Substitutions in an antibody Fv designed against RsfS

The target is ribosomal silencing factor RsfS.

Target sequence: MEARKKALLAARLAEERKAEDVVVLDMRKVANFCDYFVICSAASQRRAAAIAELIEETFDQHGLVLKSVEGKREGVWILLDYSDIVIHIFFKDVRDYYSLDRLWADAKKVNVRGSRKTTPVTP

Starting Fv, numbered sequentially along each chain: VH: EVQLVQSGAEVKKPGASVKVSCKASGYTFDLHTVHWVRQAPGQGLEWIGGILPVLGEAKYRQKFQGRVTMTADTSTSTVYMELSSLRSEDTAVYYCAREIQIERGGGASLAIAVWGQGTLVTVSS VL: DVQVTQSPSSLSASVGDRVTITCRSSQSLLSRIGRQRLSWYLHKPGKAPQLLIYEASNRASGVPDRFSGSGSGTDFTLTISSLQPEDFATYYCMQTLQTPYTFGQGTKVEIK

In silico complex, binder last:
């Protein structure tokens, strides 16, 4: 599965599980350790864990192998490393403290929904 | 509420093709795999394949590889299964079925829980 | 491919009986994230299959508590504690660890 597609799938799954402030960053021109970041916030530590588990279950069913996971038990800052994409799930109270959006401000944001999927009839 | 509505019964001759539709309503269509399962008369349930609509990726049981094609149209929330080179052994009821997210304690689970009503395909000369 | 085999293929029972159906897998159904990828379905002629149990032991919404699932790894059991008239059907286990997904051959529960 193509890295951009994996990142977009993860972002969409996070949204379905009620994640907030979901952002996908194209890291290919600003880092050499992955292609995309997916960053989101959860209203609670329990919600953060639930978002992580939905992503893990879905990716496992599609044969995507988790390289490493950090922070899942606490649910404060969860990192899911799928090699070419890295997924960050924060309890919302700590998202601004770590400021990943600011740290990687030079990375391009990827449109999560794609423009051609948003063409309902509009006068 | 999630519903899957399938196209109507079909009668085909050997060697023809059939295309069955499965229209989804009541949820975000494209994020979860839609599976196809059939039951021939007197037989058990048989998984044919599945498609993840957001990616257009399909996987098929080996015995159907080369004869089956699954597609998704996200603009109409519809999945299609086309089976070609039909034989009498392909006479069956064909079901589409969709994964749903189930809230469970501190986590989420996926289960194949929503099924279409079934489409009878009869292959006879 | 992962194979699953049910036992028995059929049984006759009376209302109120305890019924036990087993499902054995050719390999462990424990996923990398610790989930048992085994489900149980009820199927009646002319109706779509109905999910009873997911992840080996969890009852689906609306499923009566007389249905229970147990087991892990390669050996799984569906139990109906007190059979009711509406429970006469064919039951299937299904593995969803890896594609191709596979069903057991089915267990037909018939009225005695």

All structures and binding outcomes described here are computed predictions, not measurements.

(1) The first mutant has phenylalanine in place of VH Leu55 (CDR-H2) and arginine in place of VH Gly107 (CDR-H3). The leucine rests against target Met1 and Lys5, while the glycine grazes target Arg17, Ala50 and Glu53. Predicted affinity is much higher, and this mutant becomes the incumbent. The phenylalanine lies against target Lys5 and Leu9, whereas the arginine only brushes target Glu53. Better hydrophobic packing by the ring is plausible, but neither substitution is tested alone.

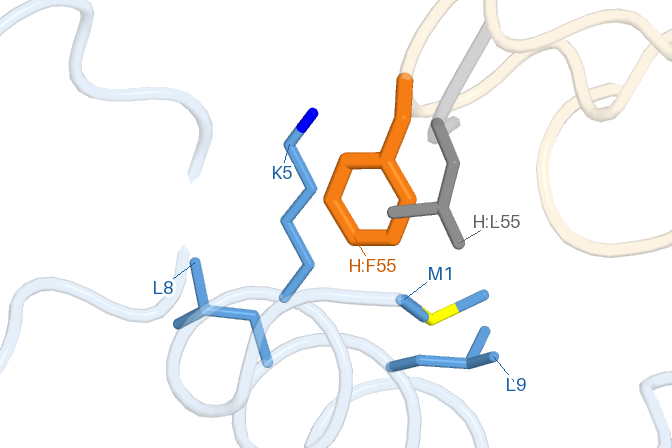
Phenylalanine (orange) in place of VH Leu55 (gray), with target Met1, Lys5, Leu8 and Leu9 (blue). Only one of the repeated predictions is pictured each time, with dashes for its possible hydrogen bonds; only those that persist from model to model count as bonds in the text.

(2) Histidine in place of VH Glu57 (CDR-H2) is paired with lysine in place of VL Arg32 (CDR-L1). The glutamate forms a salt bridge with target Lys5, and the arginine leans on target Val65. The mutant comes out behind in the prediction and is dropped. Histidine offers target Lys5 only a hydrogen bond, and the new lysine skims target Asp60 and Val65. Both the lost charge pair and the looser packing may contribute.

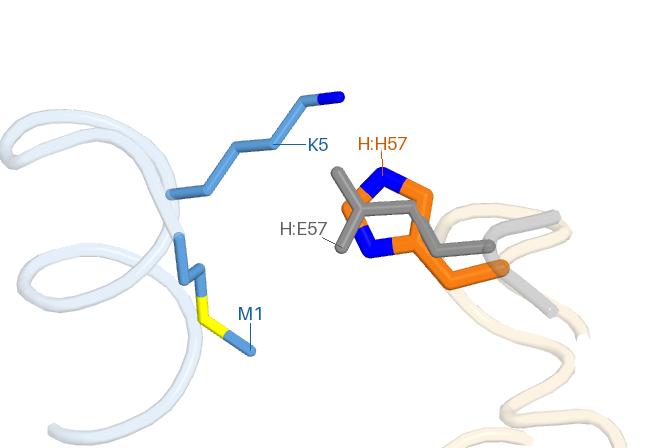
Histidine in place of VH Glu57, with target Met1 and Lys5.

(3) This mutant carries glutamine in place of VH Glu103, a CDR-H3 residue salt-bridged to target Arg17. Predicted affinity is essentially unchanged, and the incumbent stays. Glutamine hardly reaches the arginine, which suggests that the bridge adds little, perhaps because water competes for both charges.

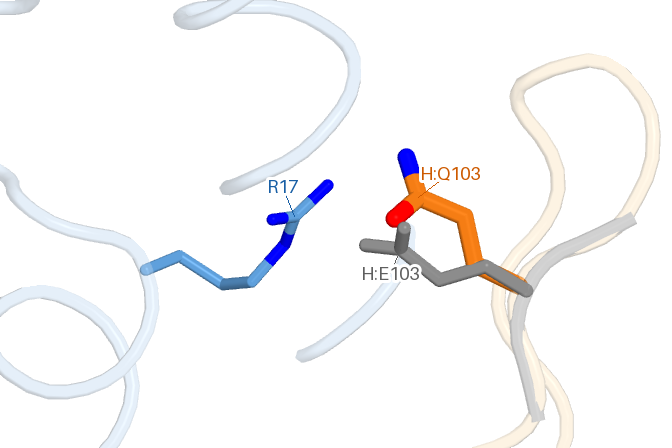
Glutamine in place of VH Glu103, with target Arg17.

(4) Valine stands in place of VH Ala108, which sits in CDR-H3 against target Glu53 and Leu54. The predicted effect is positive, making this the incumbent. Valine keeps both contacts and extends to target Ala50, so its extra methyl groups probably cover this helical surface more fully.

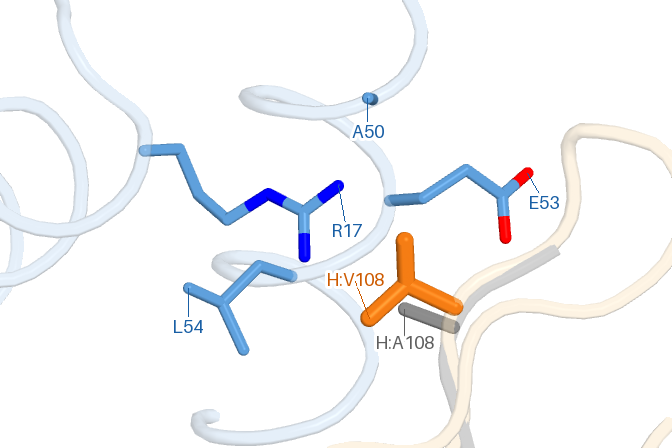
Valine in place of VH Ala108, with target Arg17, Ala50, Glu53 and Leu54.

(5) Histidine in place of VH Lys59 (CDR-H2) accompanies phenylalanine in place of VH Gln101 (CDR-H3). The lysine grazes target His62; the glutamine hydrogen-bonds to target Glu16 and Arg17 and rests on Leu54. The pair is predicted to impair binding and is not kept. Histidine makes no lasting contact, and phenylalanine retains only the packing against target Leu54. The ring's inability to replace the amide's hydrogen bonds is a likely cost, though not an isolated one.

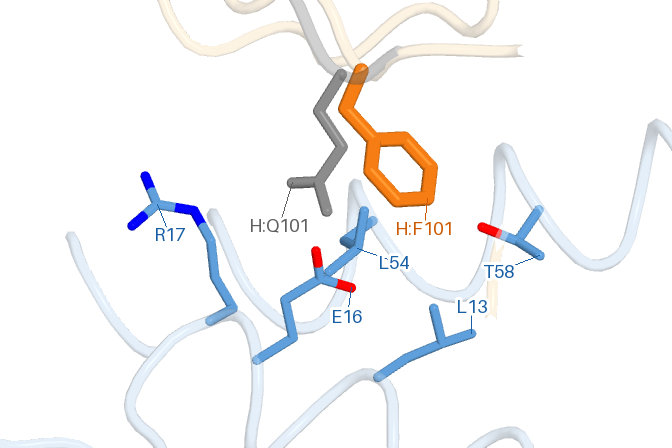
Phenylalanine in place of VH Gln101, with target Glu16, Arg17 and Leu54.

(6) CDR-H1 receives glutamine in place of VH Asp30 and methionine in place of VH Leu31. The aspartate forms a salt bridge with target Arg12, and the leucine nestles against target Arg12, Leu13 and Glu16. Predicted affinity is lower, so the incumbent stands. Glutamine reduces the bridge to a hydrogen bond, and methionine loses touch with target Glu16. Either change could be responsible.

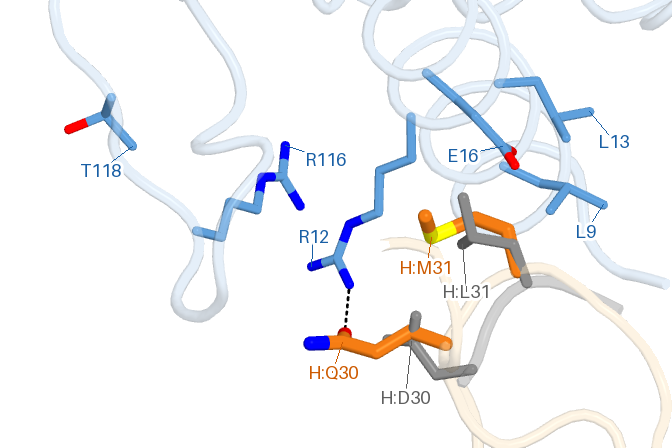
Glutamine in place of VH Asp30 and methionine in place of VH Leu31, with target Arg12, Leu13 and Glu16.

(7) Lysine in place of VH Leu31 is combined with proline in place of VH Leu110 (CDR-H3). The first leucine contacts target Arg12, Leu13 and Glu16; the second lies against target Glu57 and Thr58, with a backbone hydrogen bond to that glutamate. The predicted effect is strongly negative, and the mutant is discarded. No reliable binding geometry emerges, so contacts cannot explain the result. In principle, lysine could be repelled by target Arg12, and proline restricts the backbone and removes its amide hydrogen.

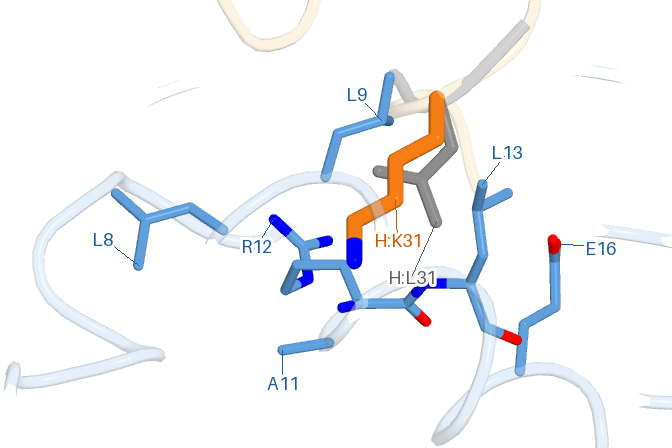
Lysine in place of VH Leu31, overlaid on the incumbent's pose, with target Arg12, Leu13 and Glu16.

(8) Isoleucine in place of VH Phe29 (CDR-H1) comes with methionine in place of VH Leu31. The phenylalanine has no stable target contact, while the leucine meets target Arg12, Leu13 and Glu16. In the prediction this mutant falls behind the incumbent, which is retained. Methionine keeps those partners and adds target Leu9, and isoleucine stays off the target. These contacts do not explain the decline; methionine's flexibility or altered packing within the loop might.

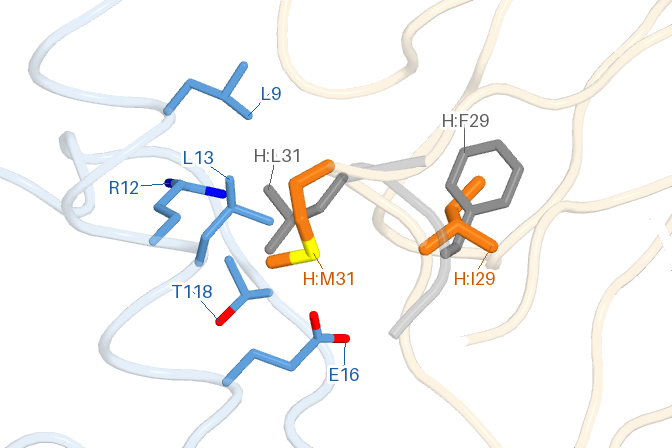
Isoleucine in place of VH Phe29 and methionine in place of VH Leu31, with target Leu9, Arg12, Leu13 and Glu16.

(9) This mutant has threonine in place of VH Asp30 and aspartate in place of VL Thr96 (CDR-L3). The original aspartate pairs with target Arg12, and the original threonine brushes target Gln61. Predicted affinity is far lower, and neither substitution is kept. VH Thr30 has no steady partner, VL Asp96 remains marginal, and CDR-L1 loses contacts with target Asp60 and Val65. The missing salt bridge and the disturbed VL loop are both plausible causes.

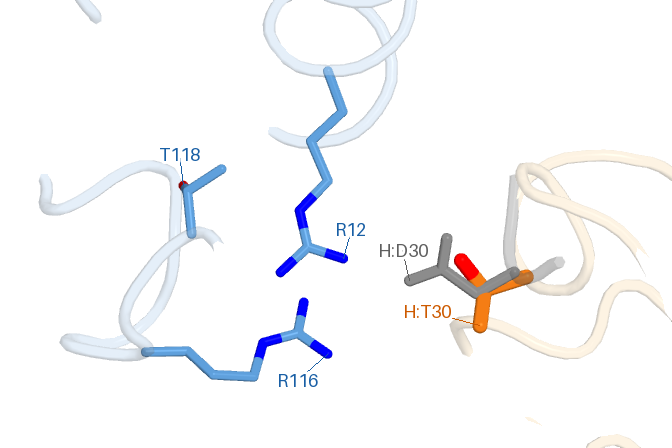
Threonine in place of VH Asp30, with target Arg12, Arg116 and Thr118.

(10) Serine in place of VH Gly26 and phenylalanine in place of VH Tyr27 alter CDR-H1 positions without persistent target contacts. The predicted effect is neutral, leaving the incumbent as it is. Neither new residue engages the target, which probably accounts for the indifference.

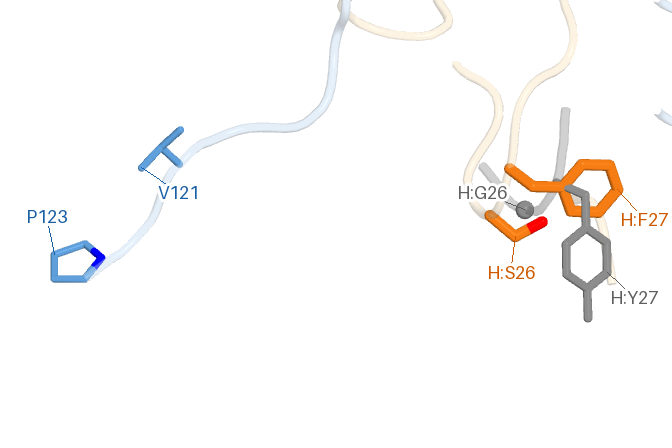
Serine in place of VH Gly26 and phenylalanine in place of VH Tyr27, with target Val121 and Pro123.

(11) Tryptophan in place of VH Leu31 is joined by tyrosine in place of VH Leu110. The former leucine touches target Arg12, Leu13 and Glu16, the latter target Glu57 and Thr58. The combination is predicted to impair binding severely and is set aside. Tryptophan now meets target Leu9 and Arg12; tyrosine hydrogen-bonds to target Thr58 but lacks the backbone bond to target Glu57. The Fv shifts, breaking the links from VH Asp30 to target Arg12 and from VH His32 to target Glu16. One or both rings appear too bulky for the original fit.

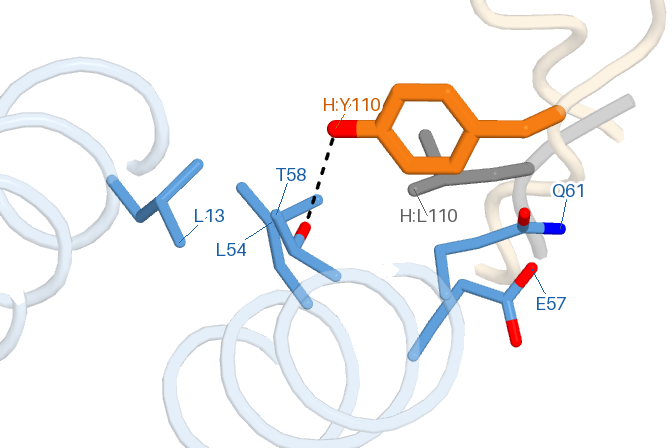
Tyrosine in place of VH Leu110, with target Glu57, Thr58 and Gln61.

(12) Threonine appears in place of both VH Ser109 (CDR-H3) and VL Ile33 (CDR-L1). The serine skims target Glu57, and the isoleucine rests on target Glu56 and Asp60. The mutant comes out about level in the prediction and is not adopted. VH Thr109 remains peripheral, while VL Thr33 hydrogen-bonds to target Glu57 and still touches Asp60. Losses elsewhere, including the backbone bond of VH Leu110, may offset that gain.

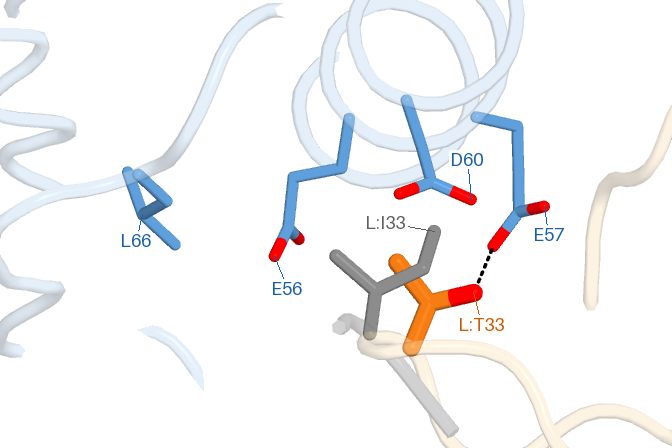
Threonine in place of VL Ile33, with target Glu56, Glu57 and Asp60.

(13) CDR-H3 receives lysine in place of VH Glu99 and isoleucine in place of VH Val108. The glutamate scarcely reaches target Gln61, and the valine covers target Ala50, Glu53 and Leu54. Predicted affinity is higher, and the mutant becomes the incumbent. Lysine lies against target Gln61 and hydrogen-bonds to it, VH Leu110 and VL Arg37 also close in on that residue, and isoleucine keeps valine's partners. The benefit could come from these contacts, from positive charge near an acidic helix, or from fuller packing by isoleucine.

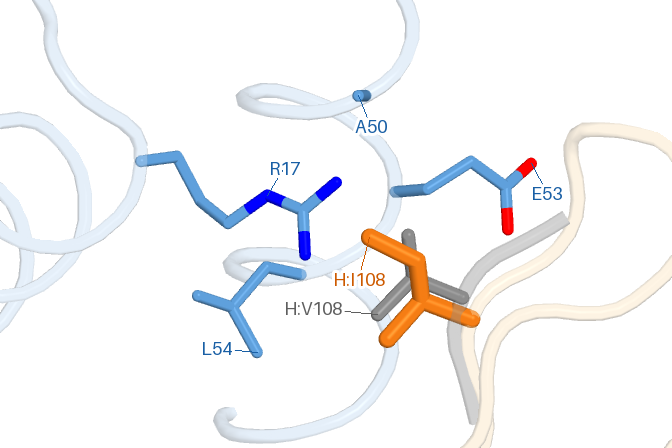
Isoleucine in place of VH Val108, with target Arg17, Ala50, Glu53 and Leu54.

(14) Aspartate in place of VH Leu31 is paired with tyrosine in place of VH Val54 (CDR-H2). The leucine spans target Arg12, Leu13 and Glu16, and the valine grazes that arginine. The predicted effect is negative, so the incumbent remains. Aspartate gains a salt bridge to target Arg12 but leaves Leu13 and sits near the like-charged Glu16. Tyrosine contacts target Arg12 and hydrogen-bonds to the backbone of target Val112. Repulsion and lost hydrophobic contact may outweigh the new bonds.

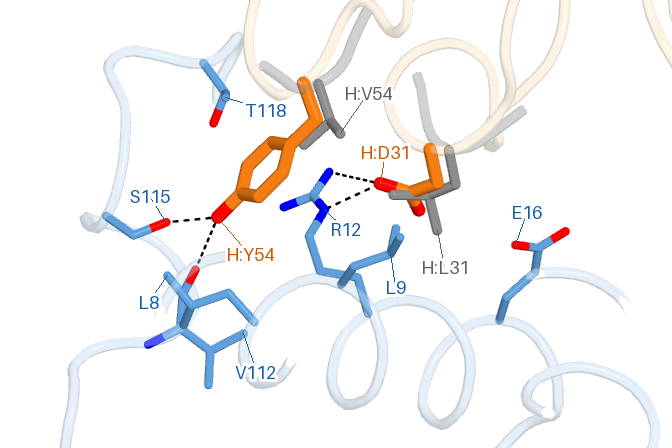
Aspartate in place of VH Leu31 and tyrosine in place of VH Val54, with target Arg12, Glu16 and Val112.

Mutant 13 ranks highest, with predicted affinity far above that of the starting Fv, from which it differs by VH Phe55, Lys99, Arg107 and Ile108.

Its sequence is: VH: EVQLVQSGAEVKKPGASVKVSCKASGYTFDLHTVHWVRQAPGQGLEWIGGILPVFGEAKYRQKFQGRVTMTADTSTSTVYMELSSLRSEDTAVYYCARKIQIERGGRISLAIAVWGQGTLVTVSS VL: DVQVTQSPSSLSASVGDRVTITCRSSQSLLSRIGRQRLSWYLHKPGKAPQLLIYEASNRASGVPDRFSGSGSGTDFTLTISSLQPEDFATYYCMQTLQTPYTFGQGTKVEIK

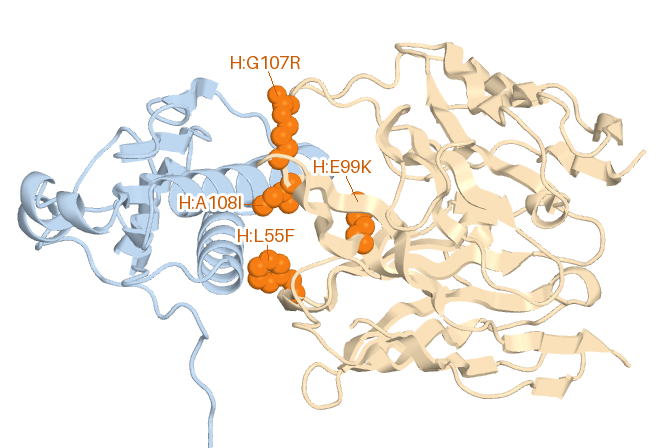
The final complex, with the target pale blue, the Fv pale orange and side chains that differ from the start as orange spheres.

Against RsfS, the predictions favor hydrophobic side chains fitted to the target's helices: a branched aliphatic residue at VH 108 over target Ala50, Glu53 and Leu54, leucine at VH 31 beside target Leu13, and leucine at VH 110 beside target Thr58. Phenylalanine at VH 55, against target Lys5 and Leu9, is favored together with VH Arg107. Of these preferences, only valine over alanine at VH 108 is shown by a lone substitution.

The favored polar pairings, also inferred from double mutants, are VH Asp30 with target Arg12, VH Glu57 with target Lys5, VH Gln101 with target Glu16 and Arg17, and VH Lys99 with target Gln61. VL Arg35 and Arg37, never varied, complement the acidic stretch of target Glu53, Glu57 and Asp60. The charge at VH 103 appears dispensable. The predictions disfavor designs that give up the acids at VH 30 or 57 or the amide at VH 101, put a charged, flexible or bulky residue at VH 31, or carry proline or tyrosine at VH 110.